The binder covers a patch of target where a charged helix lies beside a set of β-strands and a short acidic loop. The target is the alpha subunit of acetoin:2,6-dichlorophenolindophenol oxidoreductase from Mirini, or possibly one domain of it, and the binder is an antibody Fv. All structures and binding effects here are computed, not measured.

Target sequence: MAEKAAMRDIELTYELANPKGVDRVDRVLNTYKRKGSIENFSINEDEHKIFMRTSLAEPDVCKILKTCTKKVDVVHREETATQEAAPPAAPAGPAPPPAT

Starting design: VH: EVQLQQSGPELVKPGASVKISCKASGYTFTDYVMNWVKQSHGKSLEWIGNIVIVFNNASYNQKFKGKATLTVDKSSTTAYMELRSLTSEDSAVYYCTRGSQFDNSMDYWGQGTTLTVSS VL: DIVMTQSHKFMSTSVGDRVSITCKASQDVGDFLAWYQQKPGQSPKLLIYSASNRFTGVPDRFTGSGSGTDFTFTISSVQAEDLAVYYCQQGFSRRWTFGGGTKLEIK

The two are predicted to dock like this:
Amino acid sequence: MAEKAAMRDIELTYELANPKGVDRVDRVLNTYKRKGSIENFSINEDEHKIFMRTSLAEPDVCKILKTCTKKVDVVHREETATQEAAPPAAPAGPAPPPAT
Amino acid sequence: EVQLQQSGPELVKPGASVKISCKASGYTFTDYVMNWVKQSHGKSLEWIGNIVIVFNNASYNQKFKGKATLTVDKSSTTAYMELRSLTSEDSAVYYCTRGSQFDNSMDYWGQGTTLTVSS
Amino acid sequence: DIVMTQSHKFMSTSVGDRVSITCKASQDVGDFLAWYQQKPGQSPKLLIYSASNRFTGVPDRFTGSGSGTDFTFTISSVQAEDLAVYYCQQGFSRRWTFGGGTKLEIK
Repeated sequence: MAEKAAMRDIELTYELANPKGVDRVDRVLNTYKRKGSIENFSINEDEHKIFMRTSLAEPDVCKILKTCTKKVDVVHREETATQEAAPPAAPAGPAPPPAT
Repeated sequence: EVQLQQSGPELVKPGASVKISCKASGYTFTDYVMNWVKQSHGKSLEWIGNIVIVFNNASYNQKFKGKATLTVDKSSTTAYMELRSLTSEDSAVYYCTRGSQFDNSMDYWGQGTTLTVSS
Repeated sequence: DIVMTQSHKFMSTSVGDRVSITCKASQDVGDFLAWYQQKPGQSPKLLIYSASNRFTGVPDRFTGSGSGTDFTFTISSVQAEDLAVYYCQQGFSRRWTFGGGTKLEIK
């Protein structure tokens, strides 16, 4: 039975060298979402902000984003305990529907 | 079981606005992304946008910015899409659909809401 | 935008036949590729995710293959209830995009 790692909500601002670079940011973050280390993320293009819920440490998040942005700054973080009595889960791609 | 129940068909005049609801049940609403998809008669599917519910943050296909507004009510586990300044080109079936957690596929779909815009 | 092309709008087949539907992406999408079935008068249903994985409850006759830009969806032995339009969809780059659909007709 695997326990979920502690999750945190992180809000970052970003700058792109090229305005089209938001597509690359999205693709990079989806790779980590697929692995399960980013549970959810959202990119607000108007405010140049990224919201994410992740088990990654903040330095690791920043390191990842620097591969696809010119600049990133954390502007807010909030510990979000994912310490509910979570059902056991094994990642295997998209979550299947509940049985029957 | 996962269910997405959409509001019923709408017949409206050009220039009006409409708000389509999507009631979710059978899963933890805030754990998933809700997408909205347009299907014009006899045509393919177009992604309108989505809302990441835990952050209450919507993202839009640029084609639909200014046309669509996505919101949620977490307490009623209901997602909404408002379409404004309707024209006949907005006549379509609209779906809410739940985003999968890992690959942006869409695993459960509402029954669809038919919107007819006619003068 | 990544354009998803299904080269055949219509395909005609018979019960028991093997049929393959193709989908080509204008850019490399890795394995972020899904297949949907839409039966007449119904909502789309997810069949295949991540290019090759069957969604829960999907019969074994439905398979997907490919990666990068070229993808194939196969029904190994078509049944009468497989009359539908089949769509591919990429989830790799924002503005998730769908193919134009392939309508499978049963003779």

Numbering runs sequentially along each chain. Residues labelled heavy or light are the binder's, and the rest are the target's. Initially, heavy CDR-H2 covers the strands around N40, S42 and F51, while CDR-H3 and the light chain meet the helix from D26 to R34. Each variant is compared with the incumbent, the best design so far.

Carrying heavy F102→K + light R95→Y, the binder is predicted to attach more firmly. In CDR-H3, heavy F102 rests against R34, whereas the lysine only grazes K33 and R34. In CDR-L3, light 95 goes from no steady contact to brushing E45. The pose shifts, adding hydrogen bonds to D26, N30 and K33, so the benefit may be indirect. Neither mutation can be credited alone, and both carry forward in the new incumbent.

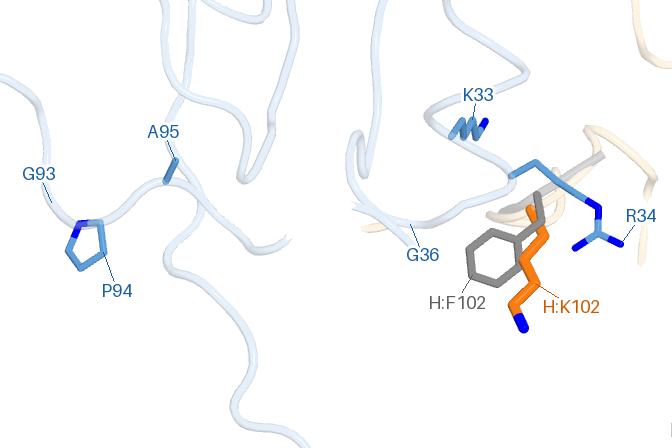
Heavy F102→K near K33 and R34, with the old side chain gray, the new one orange and target residues blue. These views use one predicted model apiece and draw its polar contacts as dashes; the text goes by what most predictions agree on, which may be fewer bonds.

On the matter of heavy D31→S + light R94→S, predicted binding suffers badly. In CDR-H1, serine removes a like-charge approach to E39 and keeps the backbone bond to N40, which looks harmless. In CDR-L3, however, light R94's contacts with V22 and D26 and its salt bridge to E45 give way to a hydrogen bond with D23. That loss is the likelier culprit, though the pair cannot prove it.

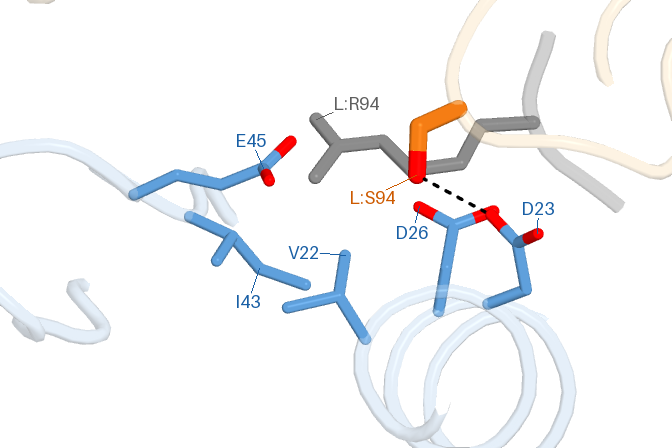
Light R94→S beside V22, D23, D26 and E45.

The heavy I53→V mutation is expected to spare affinity. Neither side chain makes steady target contact from this CDR-H2 position, so trimming a methyl group plausibly matters little. The incumbent stays.

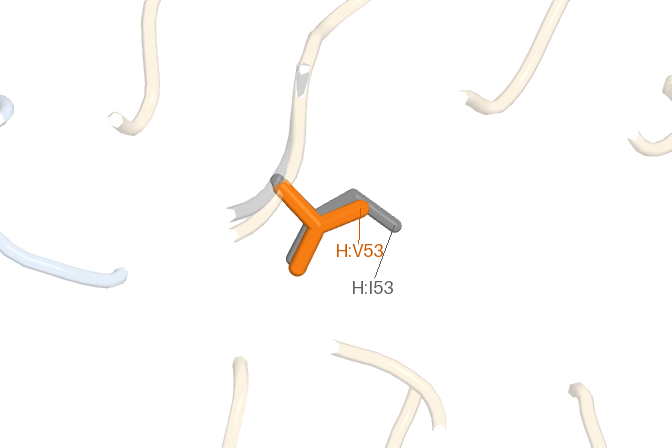
Heavy I53→V, with no target residue close enough to draw.

With light D31→G, the binder is likely on par with the incumbent, which is retained. This CDR-L1 aspartate forms a salt bridge with R34, which glycine scarcely reaches. Light S50 also loses its hydrogen bond to R34, but the backbone of light G30 gains one, perhaps compensating.

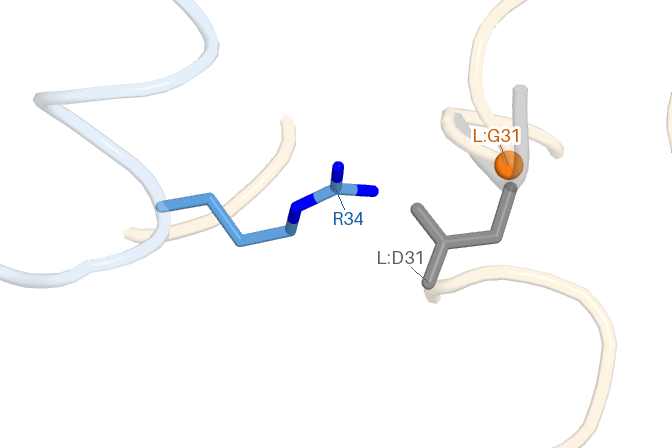
Light D31→G next to R34.

Carrying heavy F55→E, the binder is predicted to attach far less firmly. The CDR-H2 phenylalanine lies across D9, N40, F51, M52 and R53. Glutamate keeps F51 and hydrogen-bonds to S42, but the pose moves and neighbouring contacts go. A carboxylate seems a poor substitute for a broad nonpolar face.

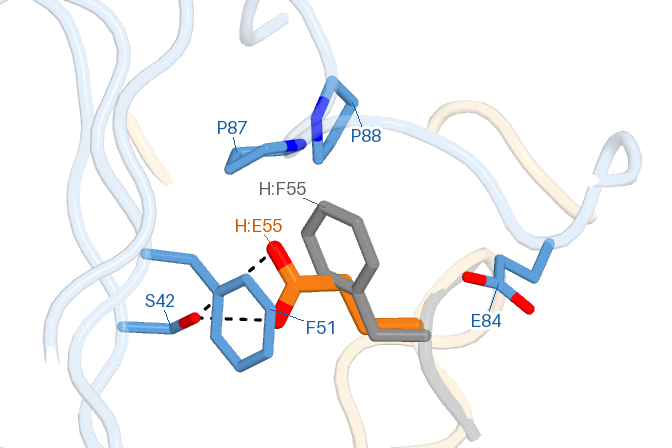
Heavy F55→E near S42 and F51.

As for heavy F55→R, modelled binding suffers severely. The variant cannot be placed on the target with confidence, so there are no new contacts to interpret. With both charges faring badly, the ring itself probably matters.

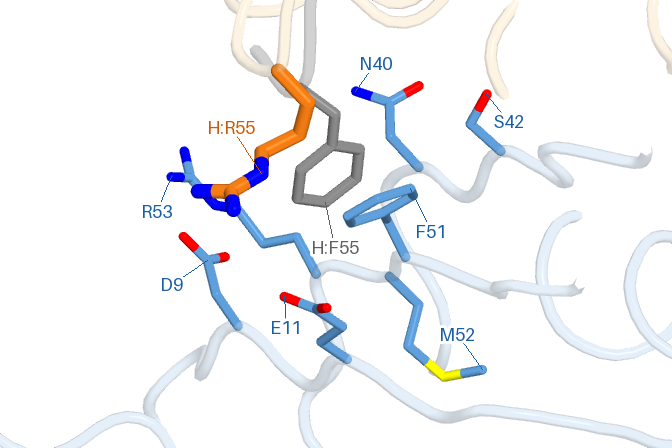
Heavy F55→R laid onto the incumbent's pose, near D9, F51 and R53.

The heavy F55→M mutation sharply compromises predicted affinity. Methionine still meets F51, M52 and R53 but gives up D9 and N40, and heavy N57 loses its bond to N44. Hydrophobicity alone appears insufficient without the ring's flat, rigid shape.

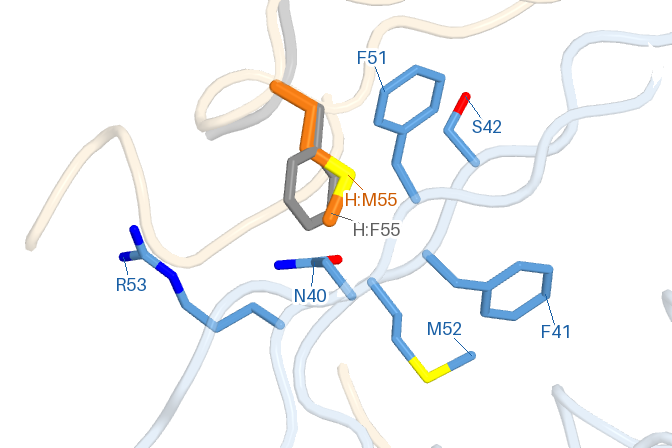
Heavy F55→M against F51, M52 and R53.

Heavy S100→W likely makes a poorer binder than the incumbent. The CDR-H3 serine just brushes K33, while tryptophan leans on P88 and A89 in the target's proline-rich tail. The pose shifts and heavy D31 loses its backbone bond to N40. Contact with a probably flexible tail may not repay that disturbance.

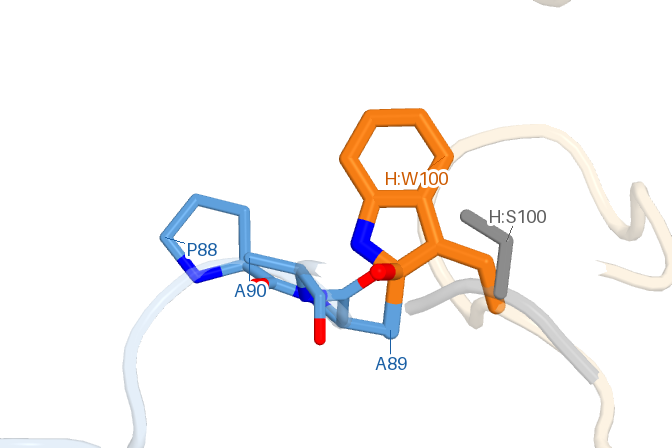
Heavy S100→W beside P88, A89 and A90.

Carrying light R94→S alone, the binder is expected to hold less firmly. Serine keeps contact with D26, including the backbone bond, but loses V22 and the E45 salt bridge. It presumably lacks the reach and charge for this acidic corner. The earlier pair fell further, so heavy D31→S may have had a cost too.

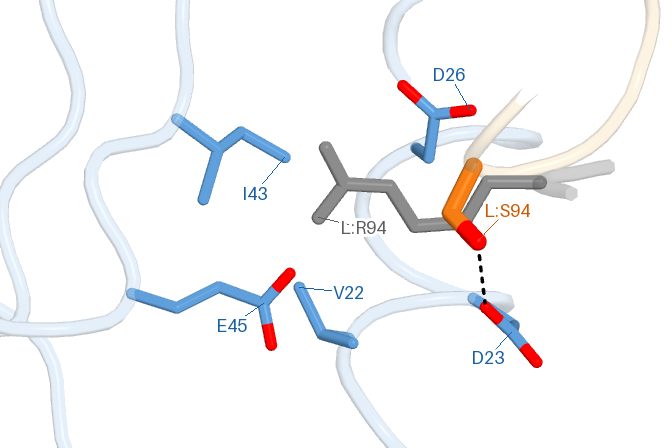
Light R94→S among V22, D26 and E45.

With light S93→N, predicted binding suffers. The CDR-L3 serine sits against R27, while asparagine hydrogen-bonds to R27 and touches D23. However, its neighbours light F92 and light R94 lose backbone bonds to N30 and D26 respectively. The larger side chain may unsettle the loop's fit along the helix.

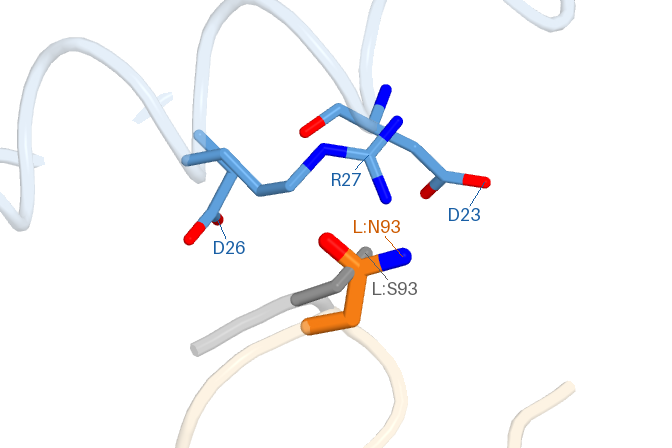
Light S93→N near D23, D26 and R27.

The light R94→F mutation greatly compromises computed affinity. Phenylalanine still reaches V22, D26 and E45 and preserves the backbone bond, but cannot form the salt bridge. Taken with serine, this points to positive charge as the key property. A nonpolar ring against carboxylates may add a further penalty.

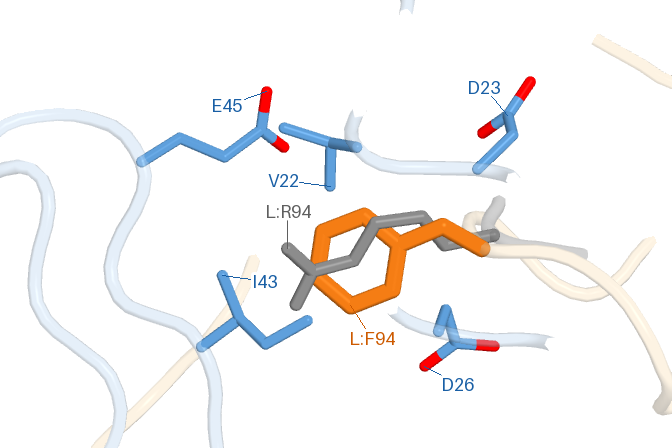
Light R94→F against V22, D26 and E45.

Light F32→E likely makes a better binder than the incumbent. In CDR-L1, a ring resting on N30 and R34 becomes a carboxylate forming salt bridges with R27 and R34. The pose adjusts, and light R94 gains a salt bridge to D23, although hydrogen bonds to N30 and K33 are lost. Charge complementarity with this basic stretch of helix plausibly explains the gain, and the variant becomes the incumbent.

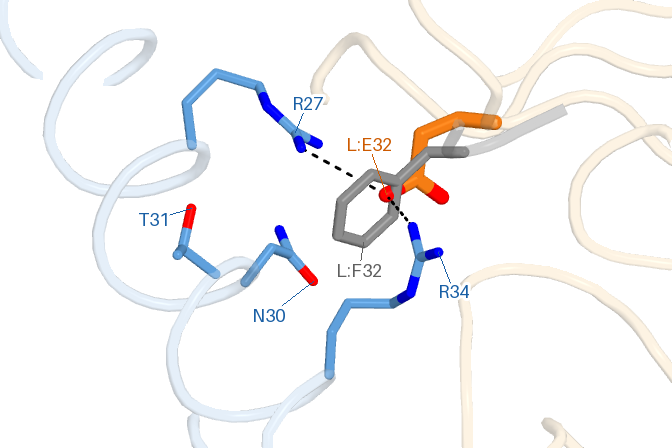
Light F32→E beside R27, N30 and R34.

Carrying heavy F55→P + light Y95→H, the binder is predicted to attach much less firmly. Proline retains only F51 from the ring's footprint, and histidine drops the faint contact with E45. The other heavy F55 substitutions make the missing ring the main suspect, but the two effects are not separated.

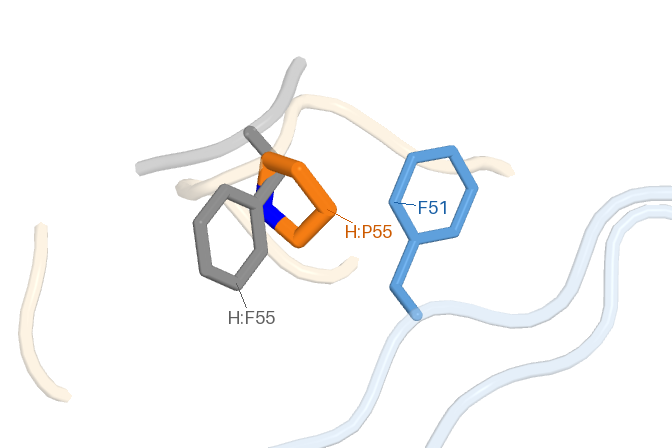
Heavy F55→P next to F51.

On the matter of heavy N57→Y + light E32→G, modelled binding suffers heavily. In CDR-H2, asparagine's hydrogen bonds to S42 and N44 are traded for tyrosine lying along that strand and bonding to the I43 backbone. Glycine erases the salt bridges to R27 and R34. Both the strand and helix contacts change, so either mutation could be responsible.

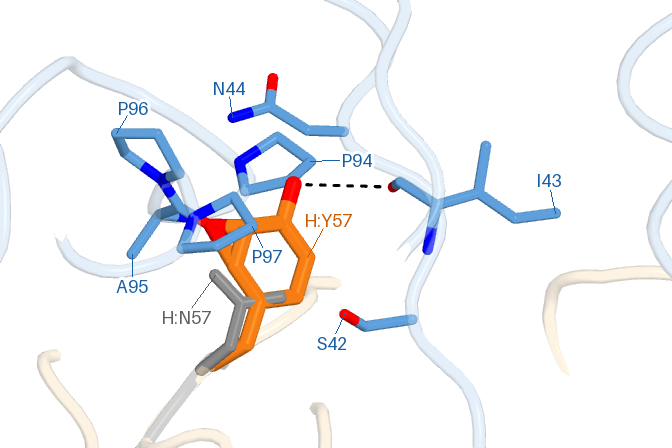
Heavy N57→Y along S42, I43 and N44.

The heavy Q101→Y + heavy N104→L mutations compromise predicted affinity. In CDR-H3, tyrosine only skims K33, as glutamine does, along with E39. Leucine touches N30 but cannot make asparagine's hydrogen bond to it. The pose shifts and light R94 exchanges D23 for D26 as a salt-bridge partner. This polar surface may reward hydrogen bonding over bulk, though neither mutation is tested alone.

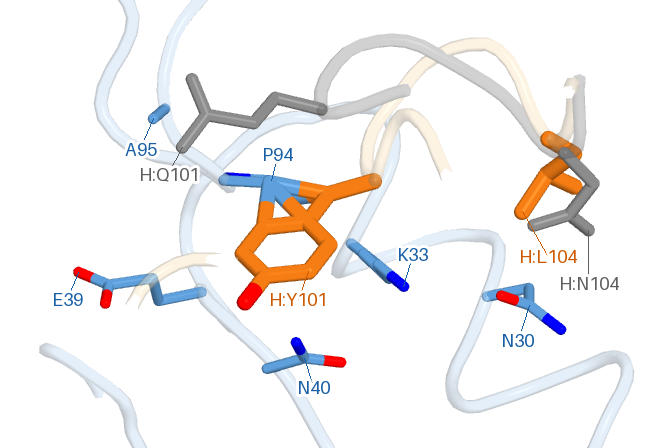
Heavy Q101→Y + heavy N104→L near N30, K33 and E39.

Heavy V52→Y likely makes a better binder than the incumbent. The CDR-H2 valine touches N40 and S42, while tyrosine extends to D9, F41, F51 and M52 as well, hydrogen-bonding to D9 and the backbone of M52 and R53. As the pose shifts, heavy F55 leaves M52 and R53, and heavy D31 swaps its like-charge neighbour E39 for a salt bridge with R53. A ring with a polar tip seems well suited to these strands, and the mutation is kept.

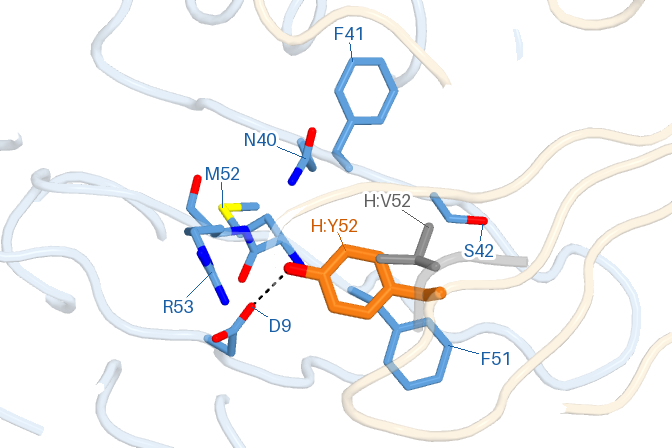
Heavy V52→Y among D9, N40, F51, M52 and R53.

The best design overall therefore carries heavy V52→Y + heavy F102→K + light F32→E + light R95→Y. It is predicted to bind far better than the start, with a confidently modelled interface.

Final design: VH: EVQLQQSGPELVKPGASVKISCKASGYTFTDYVMNWVKQSHGKSLEWIGNIYIVFNNASYNQKFKGKATLTVDKSSTTAYMELRSLTSEDSAVYYCTRGSQKDNSMDYWGQGTTLTVSS VL: DIVMTQSHKFMSTSVGDRVSITCKASQDVGDELAWYQQKPGQSPKLLIYSASNRFTGVPDRFTGSGSGTDFTFTISSVQAEDLAVYYCQQGFSRYWTFGGGTKLEIK

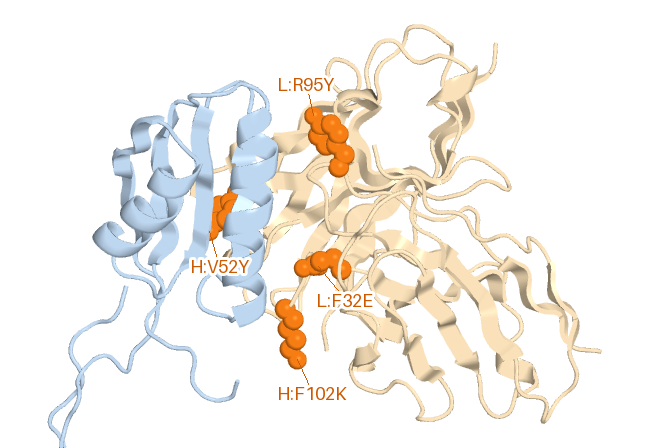
The whole final complex, with the target pale blue, the binder pale orange and side chains that differ from the start as orange spheres.

On the target's strands, the predictions favor aromatic residues: tyrosine at heavy 52 to cover the surface and bond to it, and phenylalanine at heavy 55, which ends up against D9, I10, E11, F51, H76 and E78. On the helix they favor matched charges: glutamate at light 32 facing R34, and arginine at light 94 between D23 and E45. Asparagines at heavy 57 and heavy 104 supply hydrogen bonds and seem worth keeping, although they were changed only in pairs. Heavy 53 and light 31 tolerate the smaller residues tried.

The predictions argue against replacing the ring at heavy 55, removing the charge at light 94, or enlarging the serines at heavy 100 and light 93.